Redesigning a nanobody against a Corynebacterium lipoprotein

The target is an LppP/LprE family lipoprotein from Corynebacterium.

Target sequence: MDALEPPSVPGMYWSYEGDSNYDPCADLSYALLVQQPQGNAQFGTQMLFFHKGEYIGIDSTHPQQVMDIEDHGNRLVVTYKNWEALEESGLPNAAAPDFTATVTFFWDNQANQLGTEGEFPNQGL

Starting nanobody: QVQLQESGGGVVGPGGSLRLACAFSGRTSGILAMAWFRQTPGEERDFVAAILTFEDIASYGDFVEGRFTITRDNAKNTVNLQMNFLKPEDTADYYCAASDDFKDPRLADYWGQGTQVTVSS

A model of the two together, with the target as the first chain:
């Protein structure tokens, strides 16, 4: 299980601002942490996952920005900003909505662990 | 139910330091977060600091500016707030809080009685 680390930029910290579907009865639930203070494109996020109310880890050890979370019961469809693709394009930050990646998280009952589908962006960061 | 008791408040001069402690008792299982808030008369409670119990990750209110540190001591069932470089505007009642879920964005479902901090000029 990968440990939660403080944000990589000095002087930043994680803040809980109310985005969660935490449920101690659910196979999978989340709480979202947002990097603070924000500014100068400092918008990092970290998802925390829970199984039956017990903390089971984070979404990614690489910097990520969650743009959207779709809750489909025991599956969470998460859309991330793809910072590397935006940077490679040469386009300004206003083009950010065109550069995303989706990862689906679910509780794998047979493996008794968190499962993922899709590929995380930002792996070179 | 979890019970919270603050201690360590007092009177100090500007630039001084205080260490607040919050003792936890009663039903402490399932607590996900512990926090400090402060309040001056006639104002809403301001967030000071919070710490997650499962990862010891801390967050702070903007006005803290690196002067305060929240820590947990699992052996003593306490959470502490070290306050350095105190200013007169830090004068307030300080409250310990705790939460067993993520429904309240303040992570403050349970409250202590408060301890007064006065920074006199």
């Amino acid at each position: 299980m990968d440990a939660l680390e403080p944000p990589s930029v000095p002087g930043m910290y994680w803040s809980y601002e109310g985005d969660s579907n935490y449920d101690p009865c659910a196979d999978l639930s989340y709480a979202l942490l947002v990097q603070q203070p924000q500014g100068n494109a400092q918008f990092g996020t970290q998802m925390l996952f829970f199984h039956k109310g017990e903390y089971i880890g984070i979404d990614s050890t690489h910097p990520q920005q969650v743009m959207d979370i779709e809750d489909h019961g025991n599956r969470l469809v998460v859309t991330y900003k793809n910072w590397e693709a935006l940077e490679e394009s040469g386009l300004p930050n206003a083009a950010a909505p065109d550069f995303t990646a989706t990862v689906t998280f679910f509780w794998d009952n047979q493996a008794n662990q968190l499962g993922t589908e899709g590929e995380f962006p930002n792996q070179g960061l | 139910q979890v019970q919270l008791q603050e201690s360590g408040g007092g009177v100090v001069g500007p630039g001084g330091s205080l260490r607040l402690a919050c003792a936890f008792s009663g039903r402490t299982s399932g607590i996900l977060a512990m926090a400090w808030f402060r309040q001056t008369p006639g104002e809403e409670r301001d967030f000071v600091a919070a710490i997650l119990t499962f990862e010891d990750i801390a967050s702070y209110g903007d006005f803290v500016e690196g002067r305060f540190t929240i820590t947990r001591d699992n052996a003593k069932n306490t959470v502490n707030l070290q306050m350095n470089f105190l200013k007169p505007e830090d004068t307030a009642d300080y409250y310990c809080a705790a939460s067993d879920d993520f429904k309240d964005p303040r992570l403050a479902d349970y409250w202590g009685q408060g301890t007064q901090v006065t920074v006199s000029s």

All structures and binding changes here are computed predictions, not measurements.

The first trial changes the binder's I to V at position 57 and A to Y at 58 in CDR2, and P to E at 105 in CDR3. The modelled interaction gets stronger. V57 keeps target W14 and trades target L4 for S15, Y16 and L33. Where alanine only grazed the surface, Y58 rests against target Y13 and hydrogen-bonds with W14 and S15. The W14 bond joins two backbones, suggesting that CDR2 pairs with this target strand. Binder S59 gains a bond to the target's Y16 backbone, while binder Y60 and D62 lose theirs to Y13, with Y60 packing there instead. Position 105 stays peripheral. This design becomes the parent.

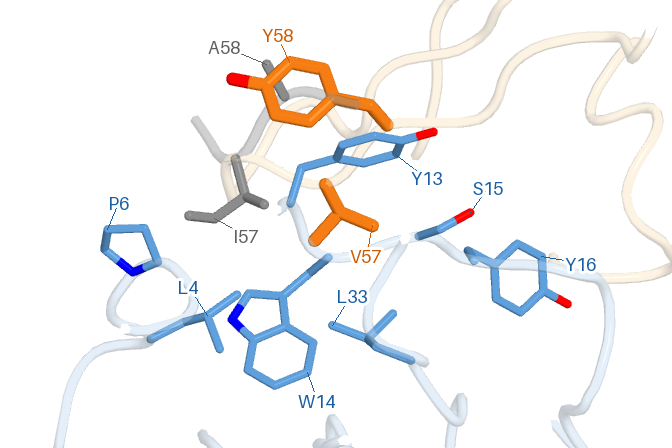
I to V at 57 and A to Y at 58 near target Y13, W14 and Y16, with old side chains gray, new ones orange and target residues blue. Here and below, any dashes link polar atoms that lie close in one sampled model; the text goes by what most predictions agree on, which may be fewer bonds.

Next come F to A at position 54, D to I at 101 and F to M at 102. This variant is expected to be a much weaker binder. In the parent, F54 covers target L48, F50 and Y55, and F102 meets target Y16, S20, Y22, A31 and F50. Alanine probably leaves the first hydrophobic patch bare, but the variant cannot be placed reliably, so the cause is uncertain.

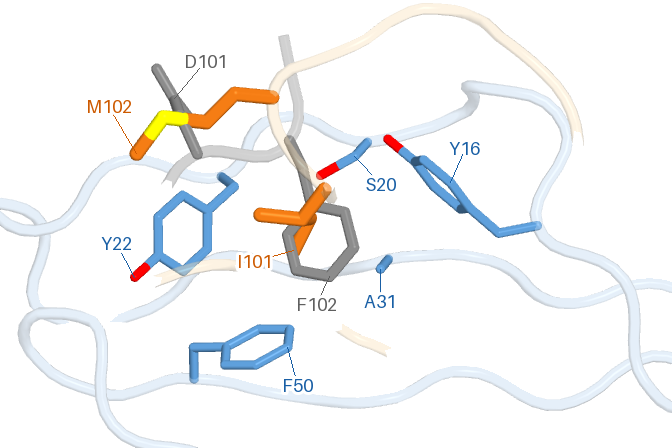
F to M at 102 and D to I at 101, beside target Y16, Y22 and F50.

With L to Q at position 32 and D to Y at 104, the modelled interaction gets far weaker. The parent's L32, in CDR1, lies against target Y22, while D104 skims target Y16 and G18. Polar glutamine may suit that ring less well than leucine, though no dependable structure emerges to check this.

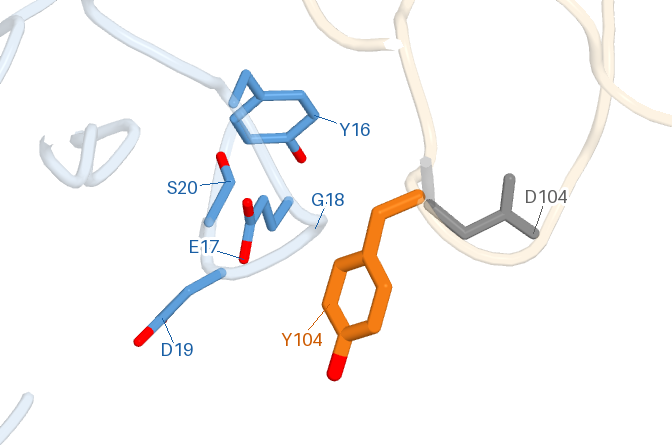
D to Y at 104 near target Y16 and G18, with the variant laid onto the parent's pose.

The fourth trial restores two starting residues, V to I at position 57 and E to P at 105. Predicted binding weakens sharply. I57 meets target L4, L33 and L48, giving up valine's contacts with W14, S15 and Y16, while position 105 remains marginal. The extra carbon may fit poorly against the target strand, although the proline could also contribute.

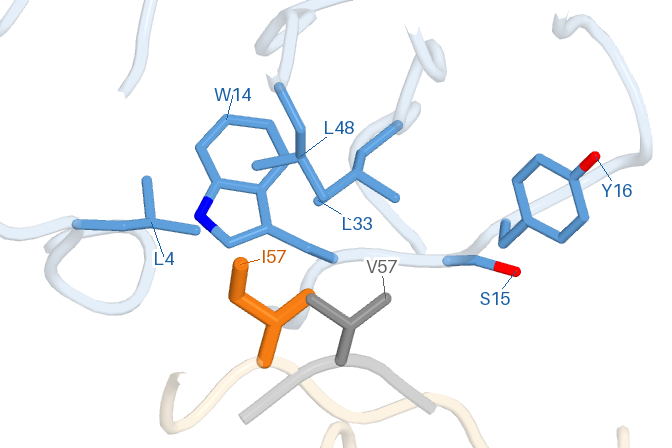
V to I at 57, among target L4, W14, Y16, L33 and L48.

Changing D to K at position 56, Y to R at 58 and D to G at 104 also makes the modelled interaction much weaker. Both aspartates had only glancing contact, whereas Y58 lay along target Y13, W14 and S15. Losing that ring or adding so much net positive charge could be responsible, but the new contacts are unresolved.

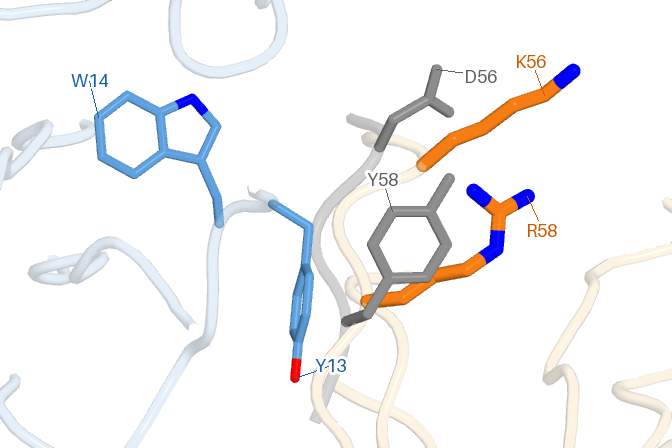
Y to R at 58 and D to K at 56, beside target Y13 and W14.

The sixth trial combines F to L at position 54, S to K at 59 and E to D at 105. A far weaker binder is expected. Leucine offers less surface to target L48, F50 and Y55, and a long lysine is unlikely to reproduce serine's bond to the target's Y16 backbone. Without a trustworthy pose, both explanations are tentative.

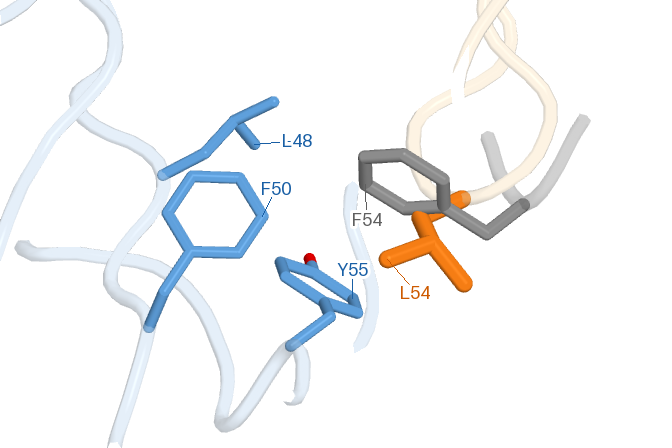
F to L at 54 near target L48, F50 and Y55, with the variant laid onto the parent's pose.

With D to L at position 104 and L to M at 107, the modelled interaction gets stronger. L104 settles against target Y16, which aspartate only brushed, while M107 gives up leucine's contact with that residue. Binder V57 also loses target S15. A nonpolar neighbor at 104 plausibly suits the tyrosine ring better than a charge does. Both replacements pass into the new parent.

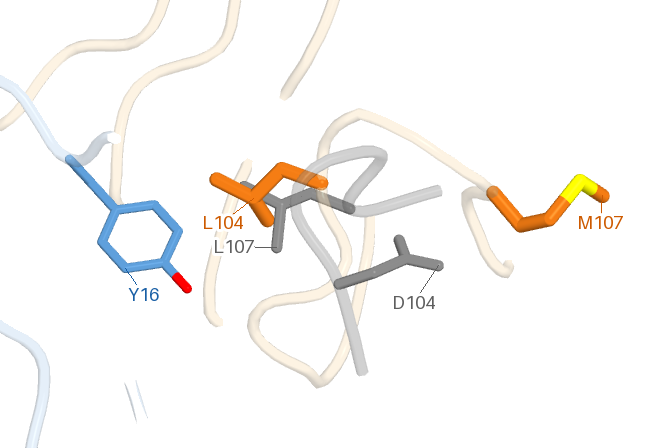
D to L at 104 and L to M at 107 around target Y16, with the old binder laid onto the new pose.

The eighth trial makes one replacement, L to F at position 104, and is expected to give a stronger binder. Both side chains lie against target Y16, but phenylalanine's flat ring probably matches it better. The gain comes despite binder Y58 losing its bond to target S15, and F104 joins the parent.

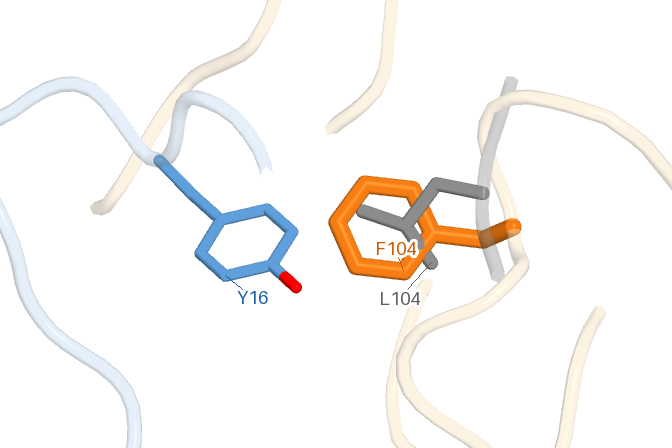
L to F at 104, next to target Y16.

After F to N at position 104 and E to D at 105, the modelled interaction is much weaker. Neither new residue keeps steady contact with the target. Binder V57 and Y58 regain target S15, but that apparently cannot make up for removing the ring from target Y16.

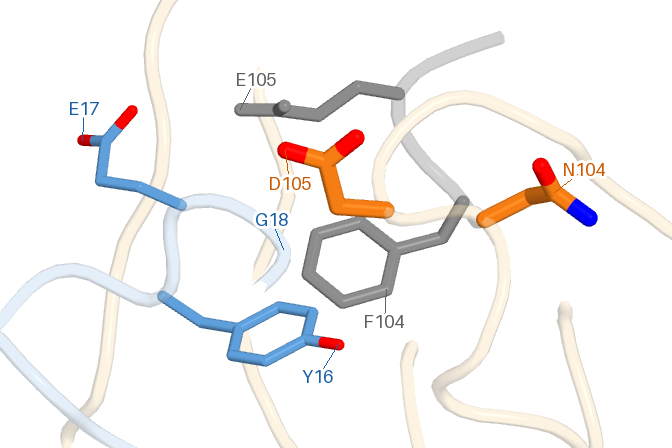
F to N at 104 and E to D at 105 near target Y16, E17 and G18, with the old binder laid onto the new pose.

The tenth trial changes Y to A at position 58 and D to T at 101. Predicted binding gets weaker. A58 loses tyrosine's packing on target Y13 and its backbone bonds with W14 and Y16, and binder S59 and Y60 lose their contacts too. Since alanine has the same backbone atoms, the ring may be what holds this stretch in place. T101 loses only a faint contact with target Y22.

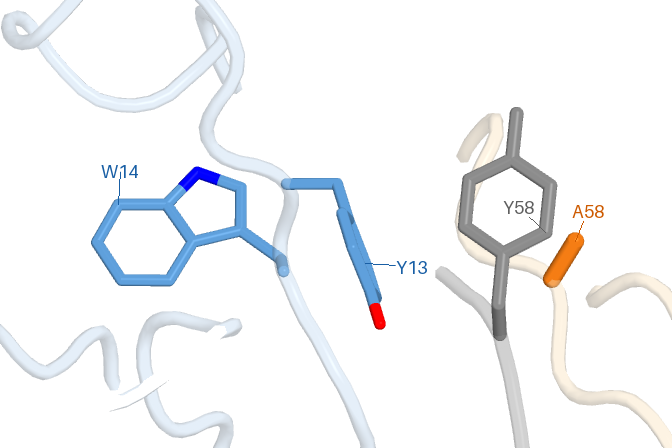
Y to A at 58, beside target Y13 and W14.

Replacements of Y to G at position 58, S to K at 59 and F to L at 102 leave the modelled interaction far weaker. The binder adopts a different pose, with G58 and K59 disengaged. L102 meets target F50 and Y55, abandoning Y16, Y22 and A31. Flexible glycine may help undo the strand pairing that oriented the parent.

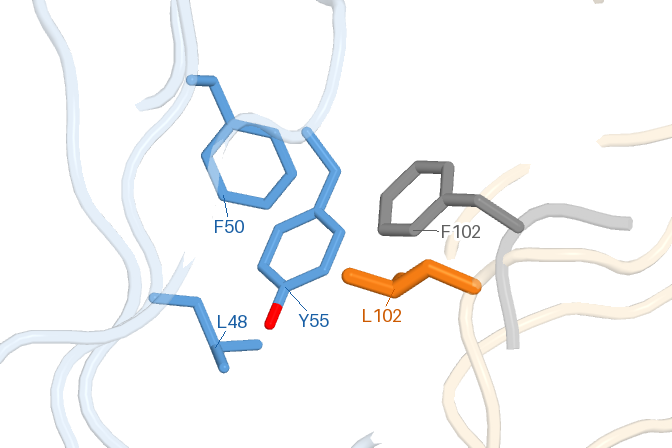
F to L at 102 near target L48, F50 and Y55, with the old binder laid onto the new pose.

The twelfth trial brings L to I at position 32, F to L at 54 and E to H at 55. It is expected to be a much weaker binder. I32 still meets target Y22, and H55 keeps glutamate's contacts while adding target L48. L54, however, holds only target Y55, losing L48 and F50. That is the visible loss, though the other replacements could matter as much.

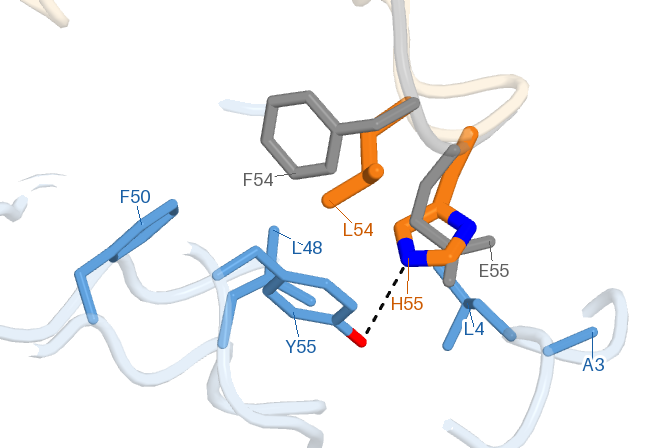
E to H at 55 and F to L at 54, among target L4, L48, F50 and Y55.

With F to M at position 54, D to G at 100 and F to M at 102, the modelled interaction is essentially unchanged, and the parent stays. M54 also holds only target Y55, so losing L48 and F50 there need not be decisive. M102 keeps target Y16 and Y22 but loses A31 and F50, and G100 remains peripheral. A new bond from binder E55 to the target's L4 backbone may compensate, but the contacts do not fully explain this tolerance.

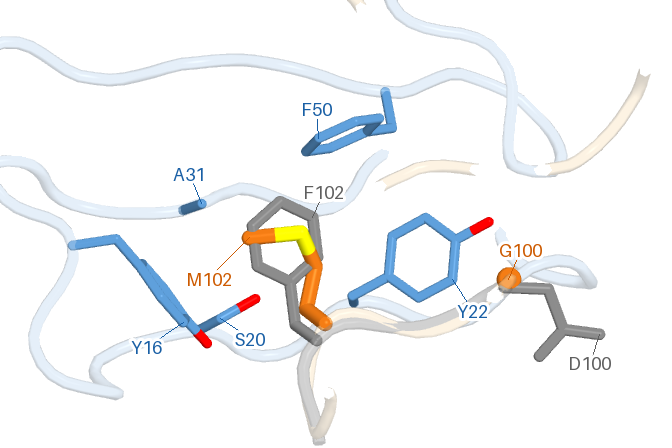
F to M at 102 and D to G at 100, near target Y16, Y22 and F50.

The next trial changes E to M at position 55, F to L at 102 and E to Y at 105. A weaker binder is predicted. M55 gains target L48 but loses the hydrogen bond to target Y55. L102 loses target A31, and binder F54 loses target L48. These losses seem to outweigh Y105's new packing against target Y16 and G18.

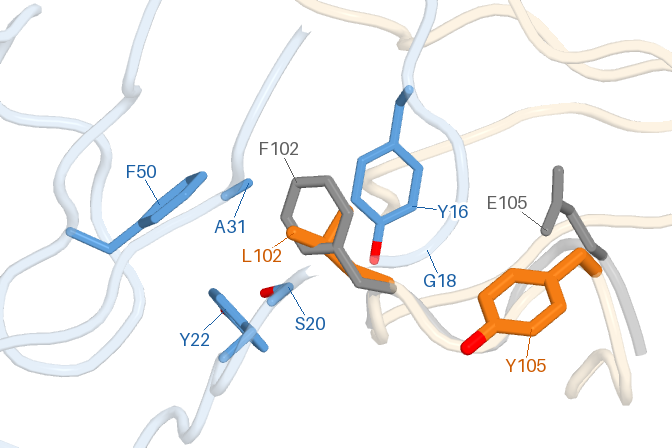
F to L at 102 and E to Y at 105, near target Y16, G18, Y22 and A31.

Pairing Y to A at position 58 with F to N at 104 makes the modelled interaction far weaker. A58 only grazes target Y13 and W14, N104 scarcely reaches target Y16, and binder S59 and Y60 again let go. Both rings appear to support the interface.

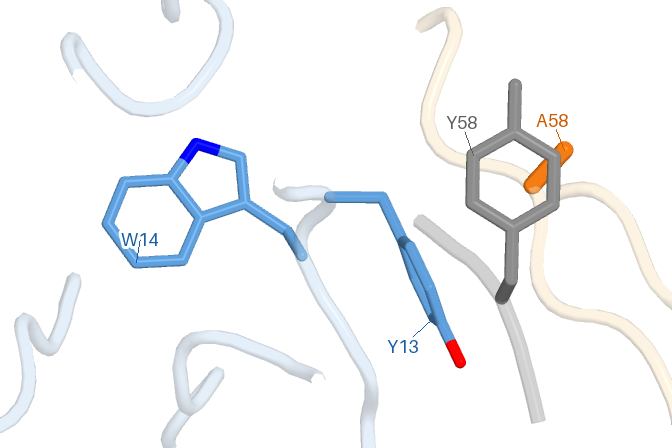
Y to A at 58, facing target Y13 and W14.

The best design is the one from the eighth trial, carrying V57, Y58, F104, E105 and M107. Its interface is confidently predicted, and it is expected to be a much stronger binder than the starting nanobody.

Final sequence: QVQLQESGGGVVGPGGSLRLACAFSGRTSGILAMAWFRQTPGEERDFVAAILTFEDVYSYGDFVEGRFTITRDNAKNTVNLQMNFLKPEDTADYYCAASDDFKFERMADYWGQGTQVTVSS

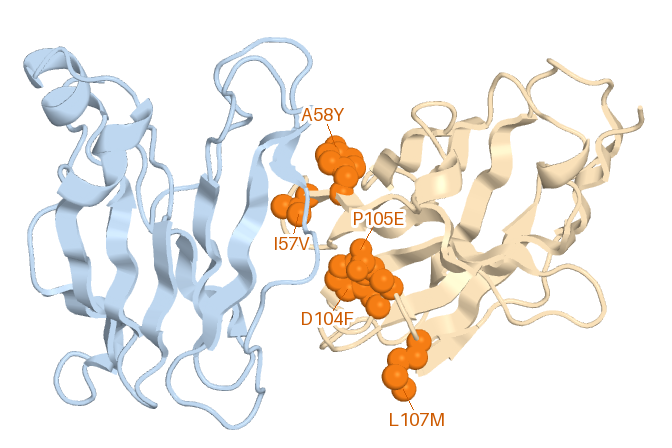
The final complex, with the target pale blue, the binder pale orange and side chains that differ from the start as orange spheres.

The predictions favor a binder that lays CDR2 along target Y13 to Y16, with a compact valine at 57, a tyrosine at 58 and a small hydrogen-bonding serine at 59. They also favor a hydrophobic side chain at 104 against target Y16, where phenylalanine over leucine is the only preference tested alone. Binder L32, F54 and F102 cover the hydrophobic surface around target Y22, L48 and F50, while binder E55 supplies a hydrogen bond to target Y55.

Methionine at 54 and 102 is tolerated in one combination, whereas every variant with leucine at either is predicted to bind more weakly. On the evidence of combined replacements, the other things to avoid are removing the ring at 58, putting lysine at 59, and leaving a small or polar residue at 104.